User: The target is the small subunit of exodeoxyribonuclease 7, and the binder is an antibody Fv.

Target: MTEPTLGYEAARDELAEVVRKLEAGGLSLEDSLALWERGEALAKVCEGHLAGARQRVETALAVVEEDVAES

Starting design: VH: EVQLVESGGGLVQPGGSLRLSCSASGFTFDVYDMHWVRQVPGKGLVWISFTTGSGYQRAYADSVRGRFIISRDNAKNTLYLEMNNLRGEDTAVYYCARDLRGRLDWGQGTLVTVSS VL: DIQLTQSPDSLAVSLGERATINCKSSQSLYDSDSGRNYLNWYQQRPGQPPRLLIHWASNRASGVPDRFSGSGFGTDFTLTITSLQAEDVAIYYCQQADQLPLTFGQGTKLEIK

Predicted structure:
Amino acid sequence: MTEPTLGYEAARDELAEVVRKLEAGGLSLEDSLALWERGEALAKVCEGHLAGARQRVETALAVVEEDVAES
Amino acid sequence: EVQLVESGGGLVQPGGSLRLSCSASGFTFDVYDMHWVRQVPGKGLVWISFTTGSGYQRAYADSVRGRFIISRDNAKNTLYLEMNNLRGEDTAVYYCARDLRGRLDWGQGTLVTVSS
Amino acid sequence: DIQLTQSPDSLAVSLGERATINCKSSQSLYDSDSGRNYLNWYQQRPGQPPRLLIHWASNRASGVPDRFSGSGFGTDFTLTITSLQAEDVAIYYCQQADQLPLTFGQGTKLEIK
């Protein structure tokens, strides 16, 4: 993918824009495919950032009471 | 059907500034990321800059970072390149290009000549 | 940055014959998620902007004659022009779309012998 490497907030904002455009409708098949592919790439960037943040939290062991994901 | 028409090129002195425009038609402009690519007469193609469909994210080749500013006005279907502190090596034909799922659709180009 | 090297730099081919242009990438252009090789070919006739011929290594763009074909995988790619015609006189560029900065081969000048 030719997308620039983005920080989490930038990737999230771009993804939100992609979703908004897709949900508004009225796009050709070609336009929709282009946005969908871009959305997939942005989602992977966001997932990469979230996985990193999760690892830092787990390592620190200090984020006990607010994280109930193991329950 | 897809058309990209660059304008704003011309002769400018070293250290000067120019603003290029690219007028787009025949497609939904704000869906697509856009690029600037330049070509020194008689030489090859060199990528310059990129902006996302939203205009919020931008990237630049090292040779122009800090001197060139890409932007877009999605209400006017127009892409821009503000070029500052121009140098002789910036002399080239500047192409506007639409990023269509990893491939480029090119405009006609506009010549920028930087010379005393 | 991904470097693309074309060969030859120029070639002269008789009308009706075959021309072959190679492009080698310093890194693989294959993306396993999409199943694509992000390598494109462009034609630039004298005084004109580049025109897309082939995208994703082997897919002919709309309106491009059957005599143009692309092949290759990973780092090695080929553009083939069969039954060469006078209007095929141009400079041909490969371009990678795998990562920024986008990069182009140095170009191959095709002439009629």

How does the antibody sit?

Reply: The structures and binding effects here are all computed predictions, with no experiments behind them. Numbering runs sequentially along each chain.

The antibody covers a largely acidic helical surface and the target's N-terminal tail. VH Thr28 and Tyr32 hydrogen-bond to target Asp31, and VH Thr52 and Ser54 to target Glu14. Salt bridges join VH Asp33 to target Arg38, VH Arg101 and VL Arg36 to target Glu37, and VL Asp33 to target Lys44. CDR-L3 meets the tail.

User: What happens with VH S54D/VL L100T?

Reply: VH Ser54 hydrogen-bonds to target Glu14, and VL Leu100 rests against target Thr2. The variant is predicted to bind far worse, with no reliable pose. Aspartate might repel Glu14, but the two changes cannot be judged separately.

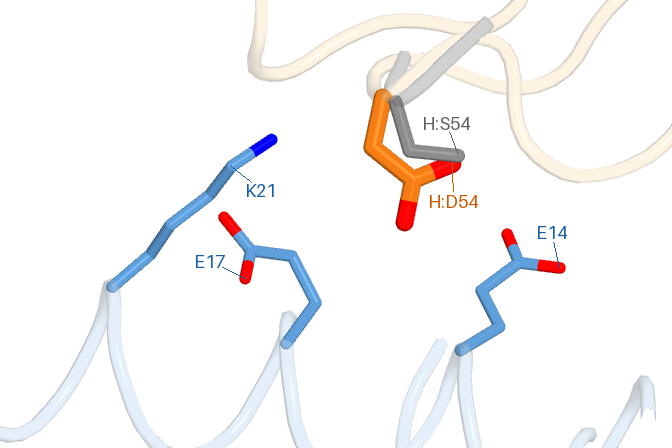
VH S54D near target Glu14, Glu17 and Lys21, with the old side chain gray, the new one orange and target residues blue. Each close-up shows one of several predicted models, with close polar atoms joined by dashes; the text follows the consensus of the predictions, so the two can differ.

User: And VH D33K?

Reply: VH Asp33 pairs with target Arg38 but also lies near the like-charged target Glu3. The predicted effect is negative. The pose is uncertain, though reversing the charge plausibly turns attraction to Arg38 into repulsion.

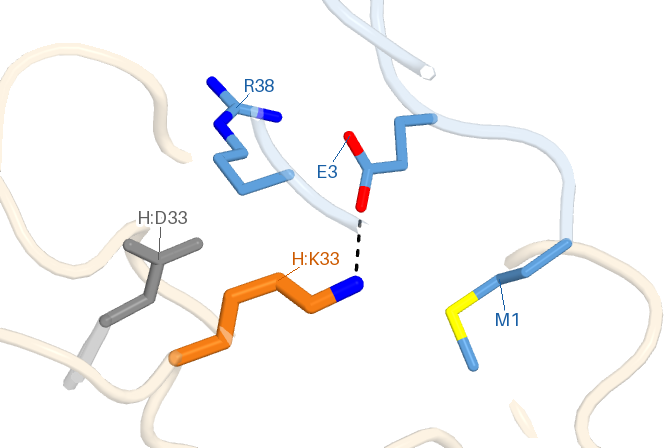
VH D33K with target Met1, Glu3 and Arg38.

User: What about VH G53T?

Reply: VH Gly53 only grazes target Lys21. With threonine, the design is predicted to bind worse. No dependable pose emerges, so a lack of room for the branched side chain is only a guess.

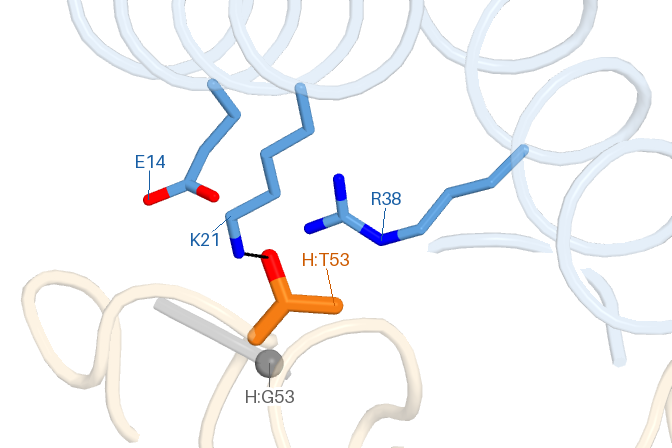
VH G53T with target Glu14, Lys21 and Arg38.

User: How does VH Y56L fare?

Reply: VH Tyr56 makes only glancing contact with target Glu14. This variant is predicted to bind better and becomes the current lead. Leucine brushes target Glu14 and Glu17, while VH Gln57 stops packing against target Leu6. These contacts do not explain the gain.

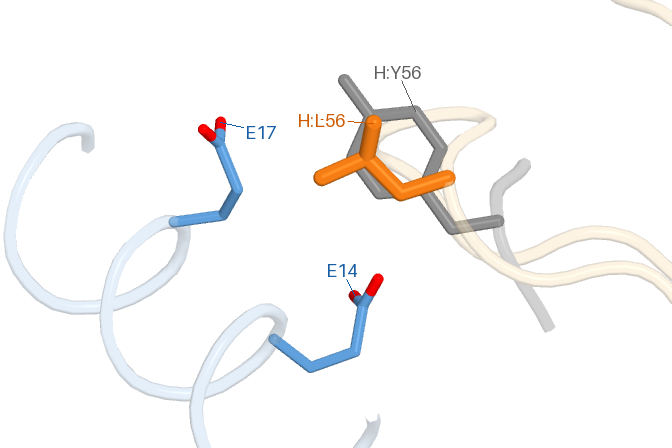
VH Y56L beside target Glu14 and Glu17.

User: What if VH D33E/G53E is added?

Reply: VH Asp33 bridges to target Arg38, and VH Gly53 skims target Lys21. Together the changes have a negative predicted effect. Both glutamates pair with Arg38, but VH Glu53 also approaches target Glu14, and VL Ala97 loses a backbone hydrogen bond to target Met1. Repulsion from Glu14 may outweigh the extra salt bridge, although neither change is isolated.

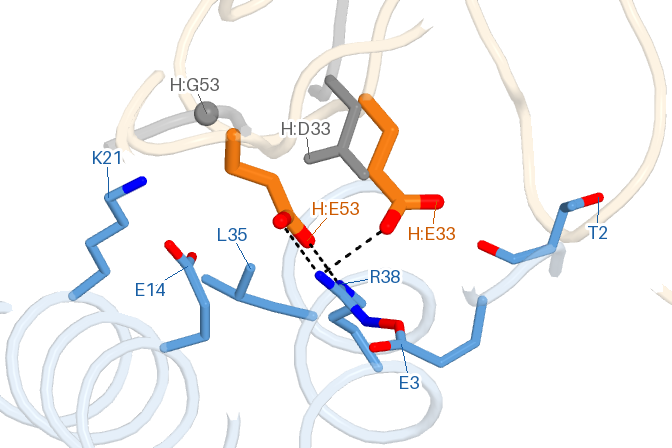
VH D33E/G53E amid target residues including Glu3, Glu14, Lys21 and Arg38.

User: What does VH Q57K do?

Reply: In the current lead, VH Gln57 lies against target Ala10 and Glu14. The lysine variant is predicted to bind much worse, and its pose is unreliable. Glutamine's shape and neutral amide may matter more here than a charge opposite to Glu14.

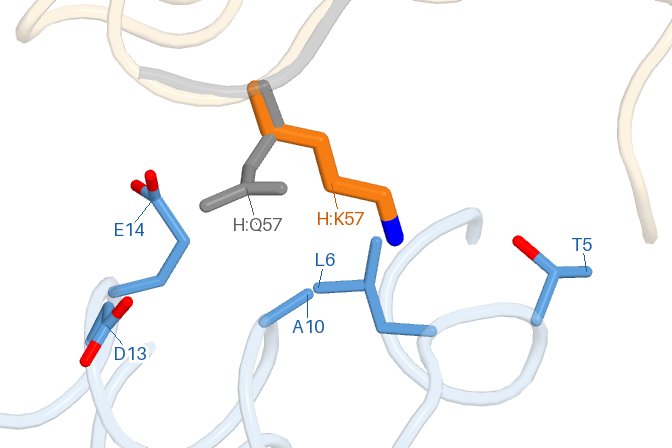
VH Q57K, laid onto the earlier design's pose, near target Leu6, Ala10, Asp13 and Glu14.

User: And VH T52Y?

Reply: VH Thr52 touches target Glu14 and hydrogen-bonds to it. The predicted effect is positive, making this the current lead, with VH Y56L retained. Tyrosine gives up that bond but packs against target Pro4, Leu6, Glu14, Arg38 and Leu42. VH Phe50 gains contact with target Pro4, VH Gln57 gains Leu6 and a backbone hydrogen bond with Glu14, and VH Asp33 is no longer close to target Glu3. The ring probably fills a partly hydrophobic space between tail and helices.

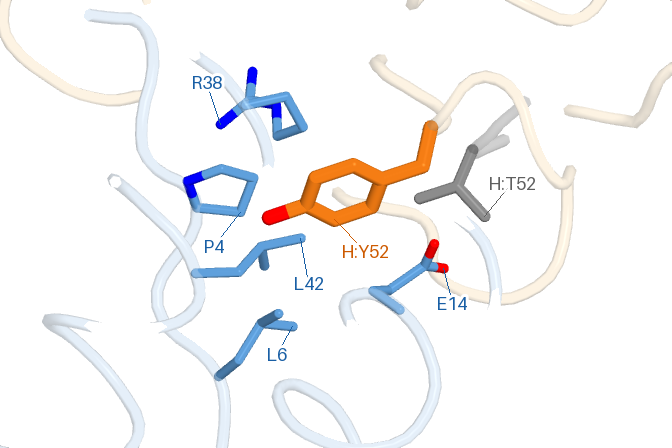
VH T52Y among target Pro4, Leu6, Glu14, Arg38 and Leu42.

User: What about VH Y52S at that position?

Reply: VH Tyr52 spans the patch from target Pro4 to Leu42. With serine, the antibody is predicted to bind worse. The side-chain hydrogen bond to target Glu14 returns, but the ring's packing goes, as do hydrogen bonds from VH Gln57 to Glu14 and VH Asp99 to target Thr2. Filling the space seems more valuable than one small polar contact.

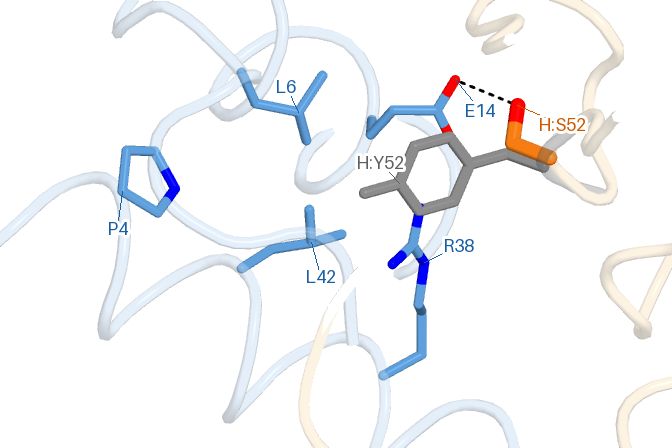
VH Y52S with target Pro4, Leu6, Glu14, Arg38 and Leu42.

User: How does VH Q57L/VL L100M compare?

Reply: VH Gln57 contacts target Leu6, Ala10 and Glu14, while VL Leu100 lies along target Thr2, Glu3 and Pro4. The predicted effect is strongly negative. VH Leu57 keeps only Ala10, and VL Met100 finds no stable contact. The pose moves, taking VH Phe50 and Tyr52 off Pro4 and bringing VH Asp33 near Glu14. Either change could be loosening the hold on the tail.

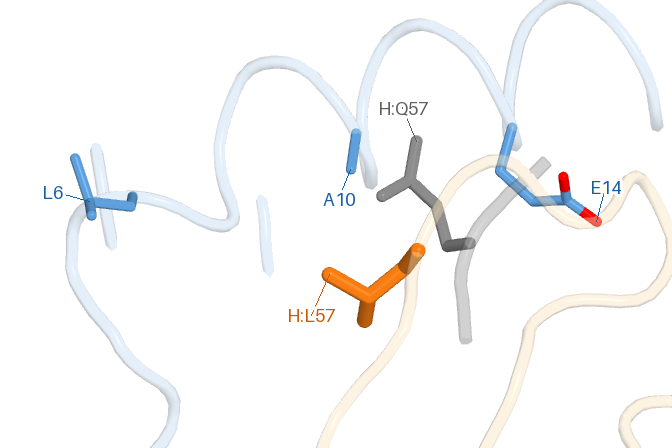
VH Q57L near target Leu6, Ala10 and Glu14.

User: What happens with VH Y32F?

Reply: VH Tyr32 hydrogen-bonds to target Asp31 and packs against it and Ala34. The variant is predicted to bind far worse. Phenylalanine retains only the Asp31 packing, while VH Val31 picks up target Leu27. A bulky ring beside a carboxylate may be costly when it offers no hydrogen bond.

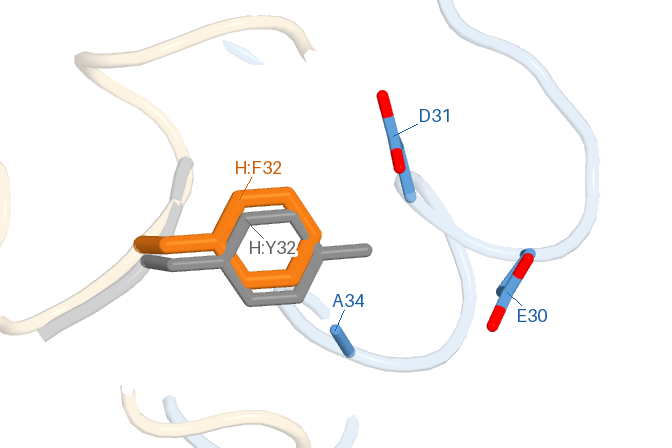
VH Y32F beside target Glu30, Asp31 and Ala34.

User: And VH Y32A?

Reply: This removes the whole tyrosine ring from target Asp31 and Ala34. Predicted binding is about the same, and the current lead stays. Alanine makes no lasting contact and VH Gln57 loses target Glu14, but VH Leu100 packs against target Glu30, with which VH Arg101 and Arg103 form salt bridges. These may compensate, so tyrosine's hydrogen bond appears dispensable when the ring goes too.

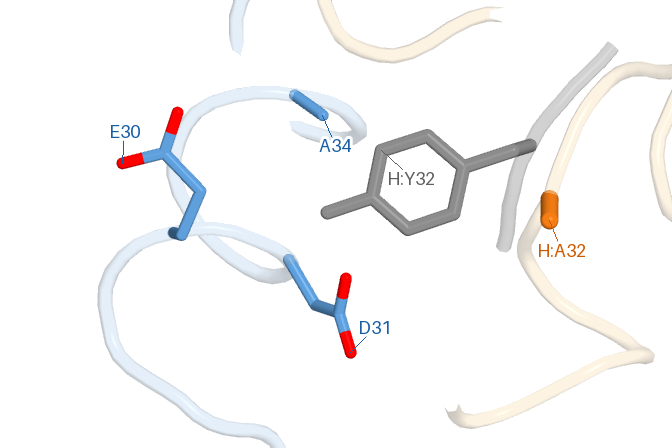
VH Y32A beside target Glu30, Asp31 and Ala34.

User: What does VL L100F do?

Reply: VL Leu100 covers target Thr2, Glu3 and Pro4. The predicted effect is neutral, so leucine stays. Phenylalanine covers the same stretch. Hydrogen bonds appear from VH Tyr52 to Glu3 and VL Asp98 to Thr2, while that from VH Asp99 to Thr2 disappears. Either hydrophobic side chain seems adequate.

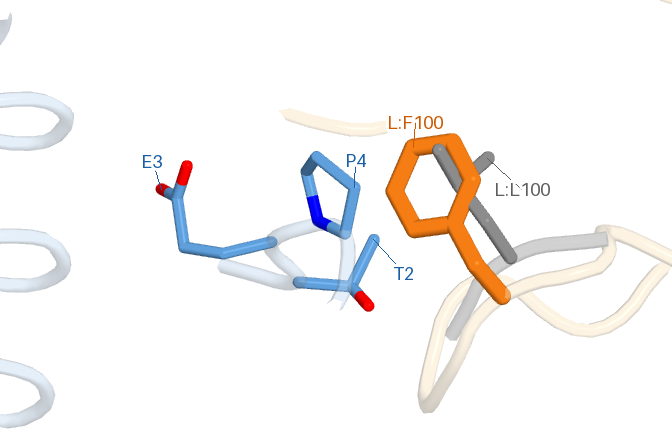
VL L100F along target Thr2, Glu3 and Pro4.

User: What about VH G102S/VL A97S?

Reply: VH Gly102 lightly touches target Thr2, and VL Ala97 shares a backbone hydrogen bond with it. The pair is predicted to bind better and joins VH T52Y/Y56L in the current lead. VH Ser102 grazes target Met1 and Thr2, and the backbone of VL Ser97 bonds to both. The tail may be held more firmly, though neither serine can be credited alone.

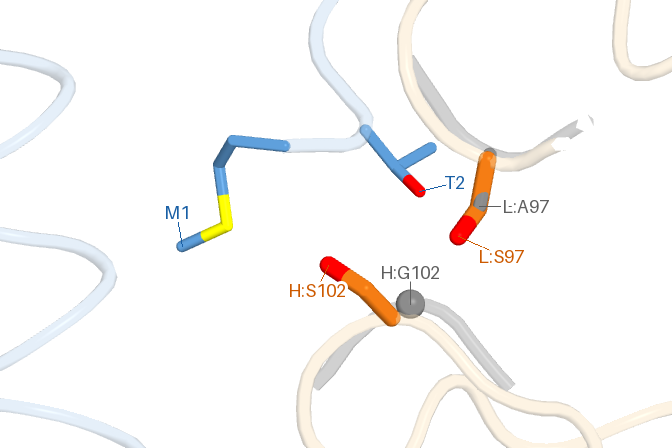
VH G102S/VL A97S with target Met1 and Thr2.

User: How does VH Y52D fare?

Reply: VH Tyr52 sits among target Pro4, Leu6, Glu14, Arg38 and Leu42. Aspartate has a large negative predicted effect. It touches only the like-charged Glu14, which VH Asp33 now approaches too. VH Ser54 switches its hydrogen bond from Glu14 to target Lys21, and VH Phe50 leaves the tail. Lost packing and added repulsion probably compound each other.

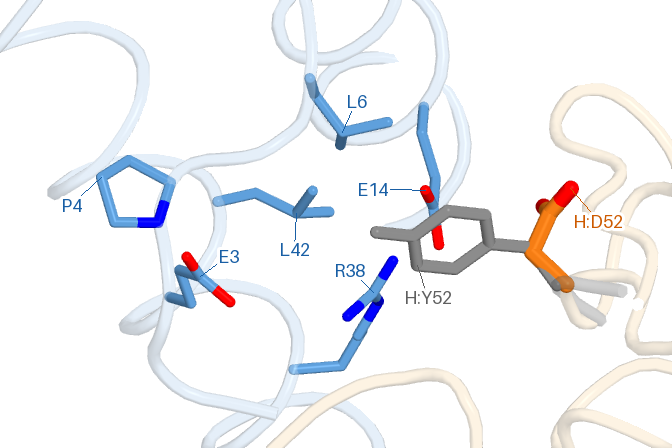
VH Y52D among target Glu3, Pro4, Leu6, Glu14, Arg38 and Leu42.

User: And VH A59V?

Reply: VH Ala59 just reaches target Pro4. Predicted binding is essentially unchanged, so alanine remains. Valine packs against Pro4, but VL Leu100 loses target Glu3, possibly an even trade.

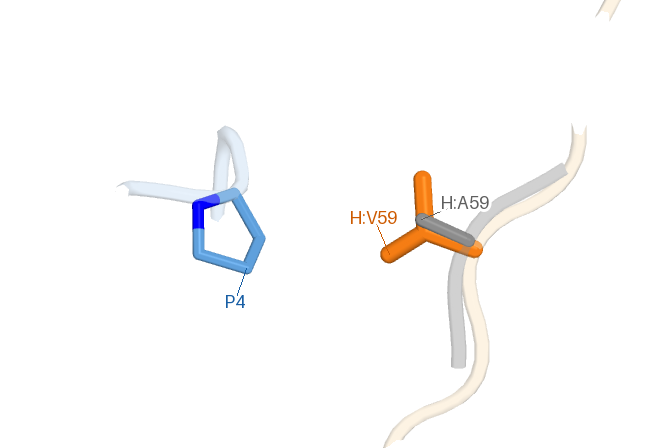
VH A59V next to target Pro4.

User: What does VH Q57K do in the current lead?

Reply: Here VH Gln57 packs against target Leu6, Ala10 and Glu14 and has the backbone hydrogen bond with Glu14. The variant is again predicted to bind much worse. Lysine touches only Ala10, with no salt bridge to Glu14. The antibody shifts, separating VH Tyr52 from target Arg38 and VH Tyr32 from target Asp31. Glutamine likely helps keep the whole interface in register.

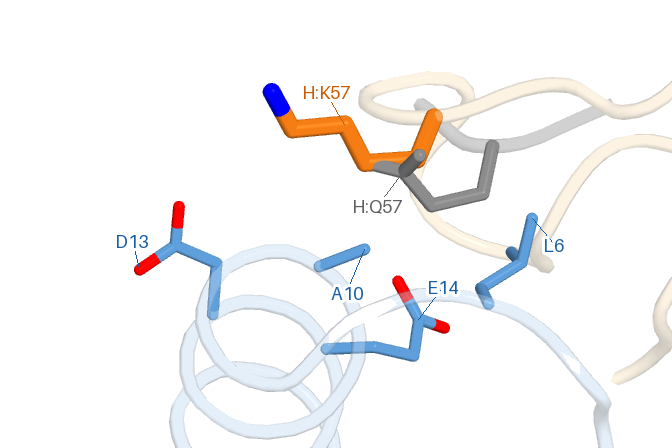
VH Q57K near target Leu6, Ala10, Asp13 and Glu14.

User: Which design is best overall, and what does this target want?

Reply: The best carries VH T52Y/Y56L/G102S and VL A97S. It is predicted to bind far better than the starting design, with moderate confidence in the modelled interface.

Its sequence: VH: EVQLVESGGGLVQPGGSLRLSCSASGFTFDVYDMHWVRQVPGKGLVWISFTYGSGLQRAYADSVRGRFIISRDNAKNTLYLEMNNLRGEDTAVYYCARDLRSRLDWGQGTLVTVSS VL: DIQLTQSPDSLAVSLGERATINCKSSQSLYDSDSGRNYLNWYQQRPGQPPRLLIHWASNRASGVPDRFSGSGFGTDFTLTITSLQAEDVAIYYCQQSDQLPLTFGQGTKLEIK

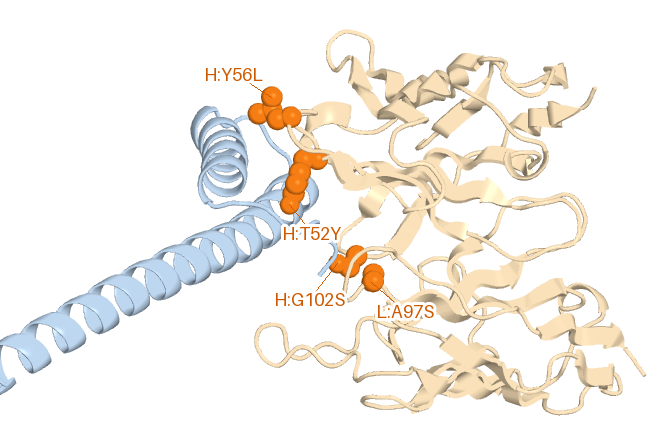
The final complex, with the target pale blue, the binder pale orange and side chains that differ from the start as orange spheres.

The predictions favor a large ring, tyrosine, at VH 52 against target Pro4, Leu6 and Leu42, supported by glutamine at VH 57. Leucine is preferred to tyrosine at VH 56, for unclear reasons. Along the target's tail, they favor serines at VH 102 and VL 97 as a pair, with leucine or phenylalanine at VL 100.

They also favor keeping glycine at VH 53 and aspartate at VH 33, opposite target Arg38. The salt bridges from VH Arg101 and VL Arg36 to target Glu37, and from VL Asp33 to target Lys44, persist in the best design, although those positions are never varied.

The things to avoid are lysine at VH 33 or 57, serine at VH 52, and phenylalanine at VH 32, where tyrosine and alanine both serve. New acidic side chains near target Glu14 also look unfavorable: every variant adding one at VH 52, 53 or 54 is predicted to bind worse, though only VH 52 shows this in isolation.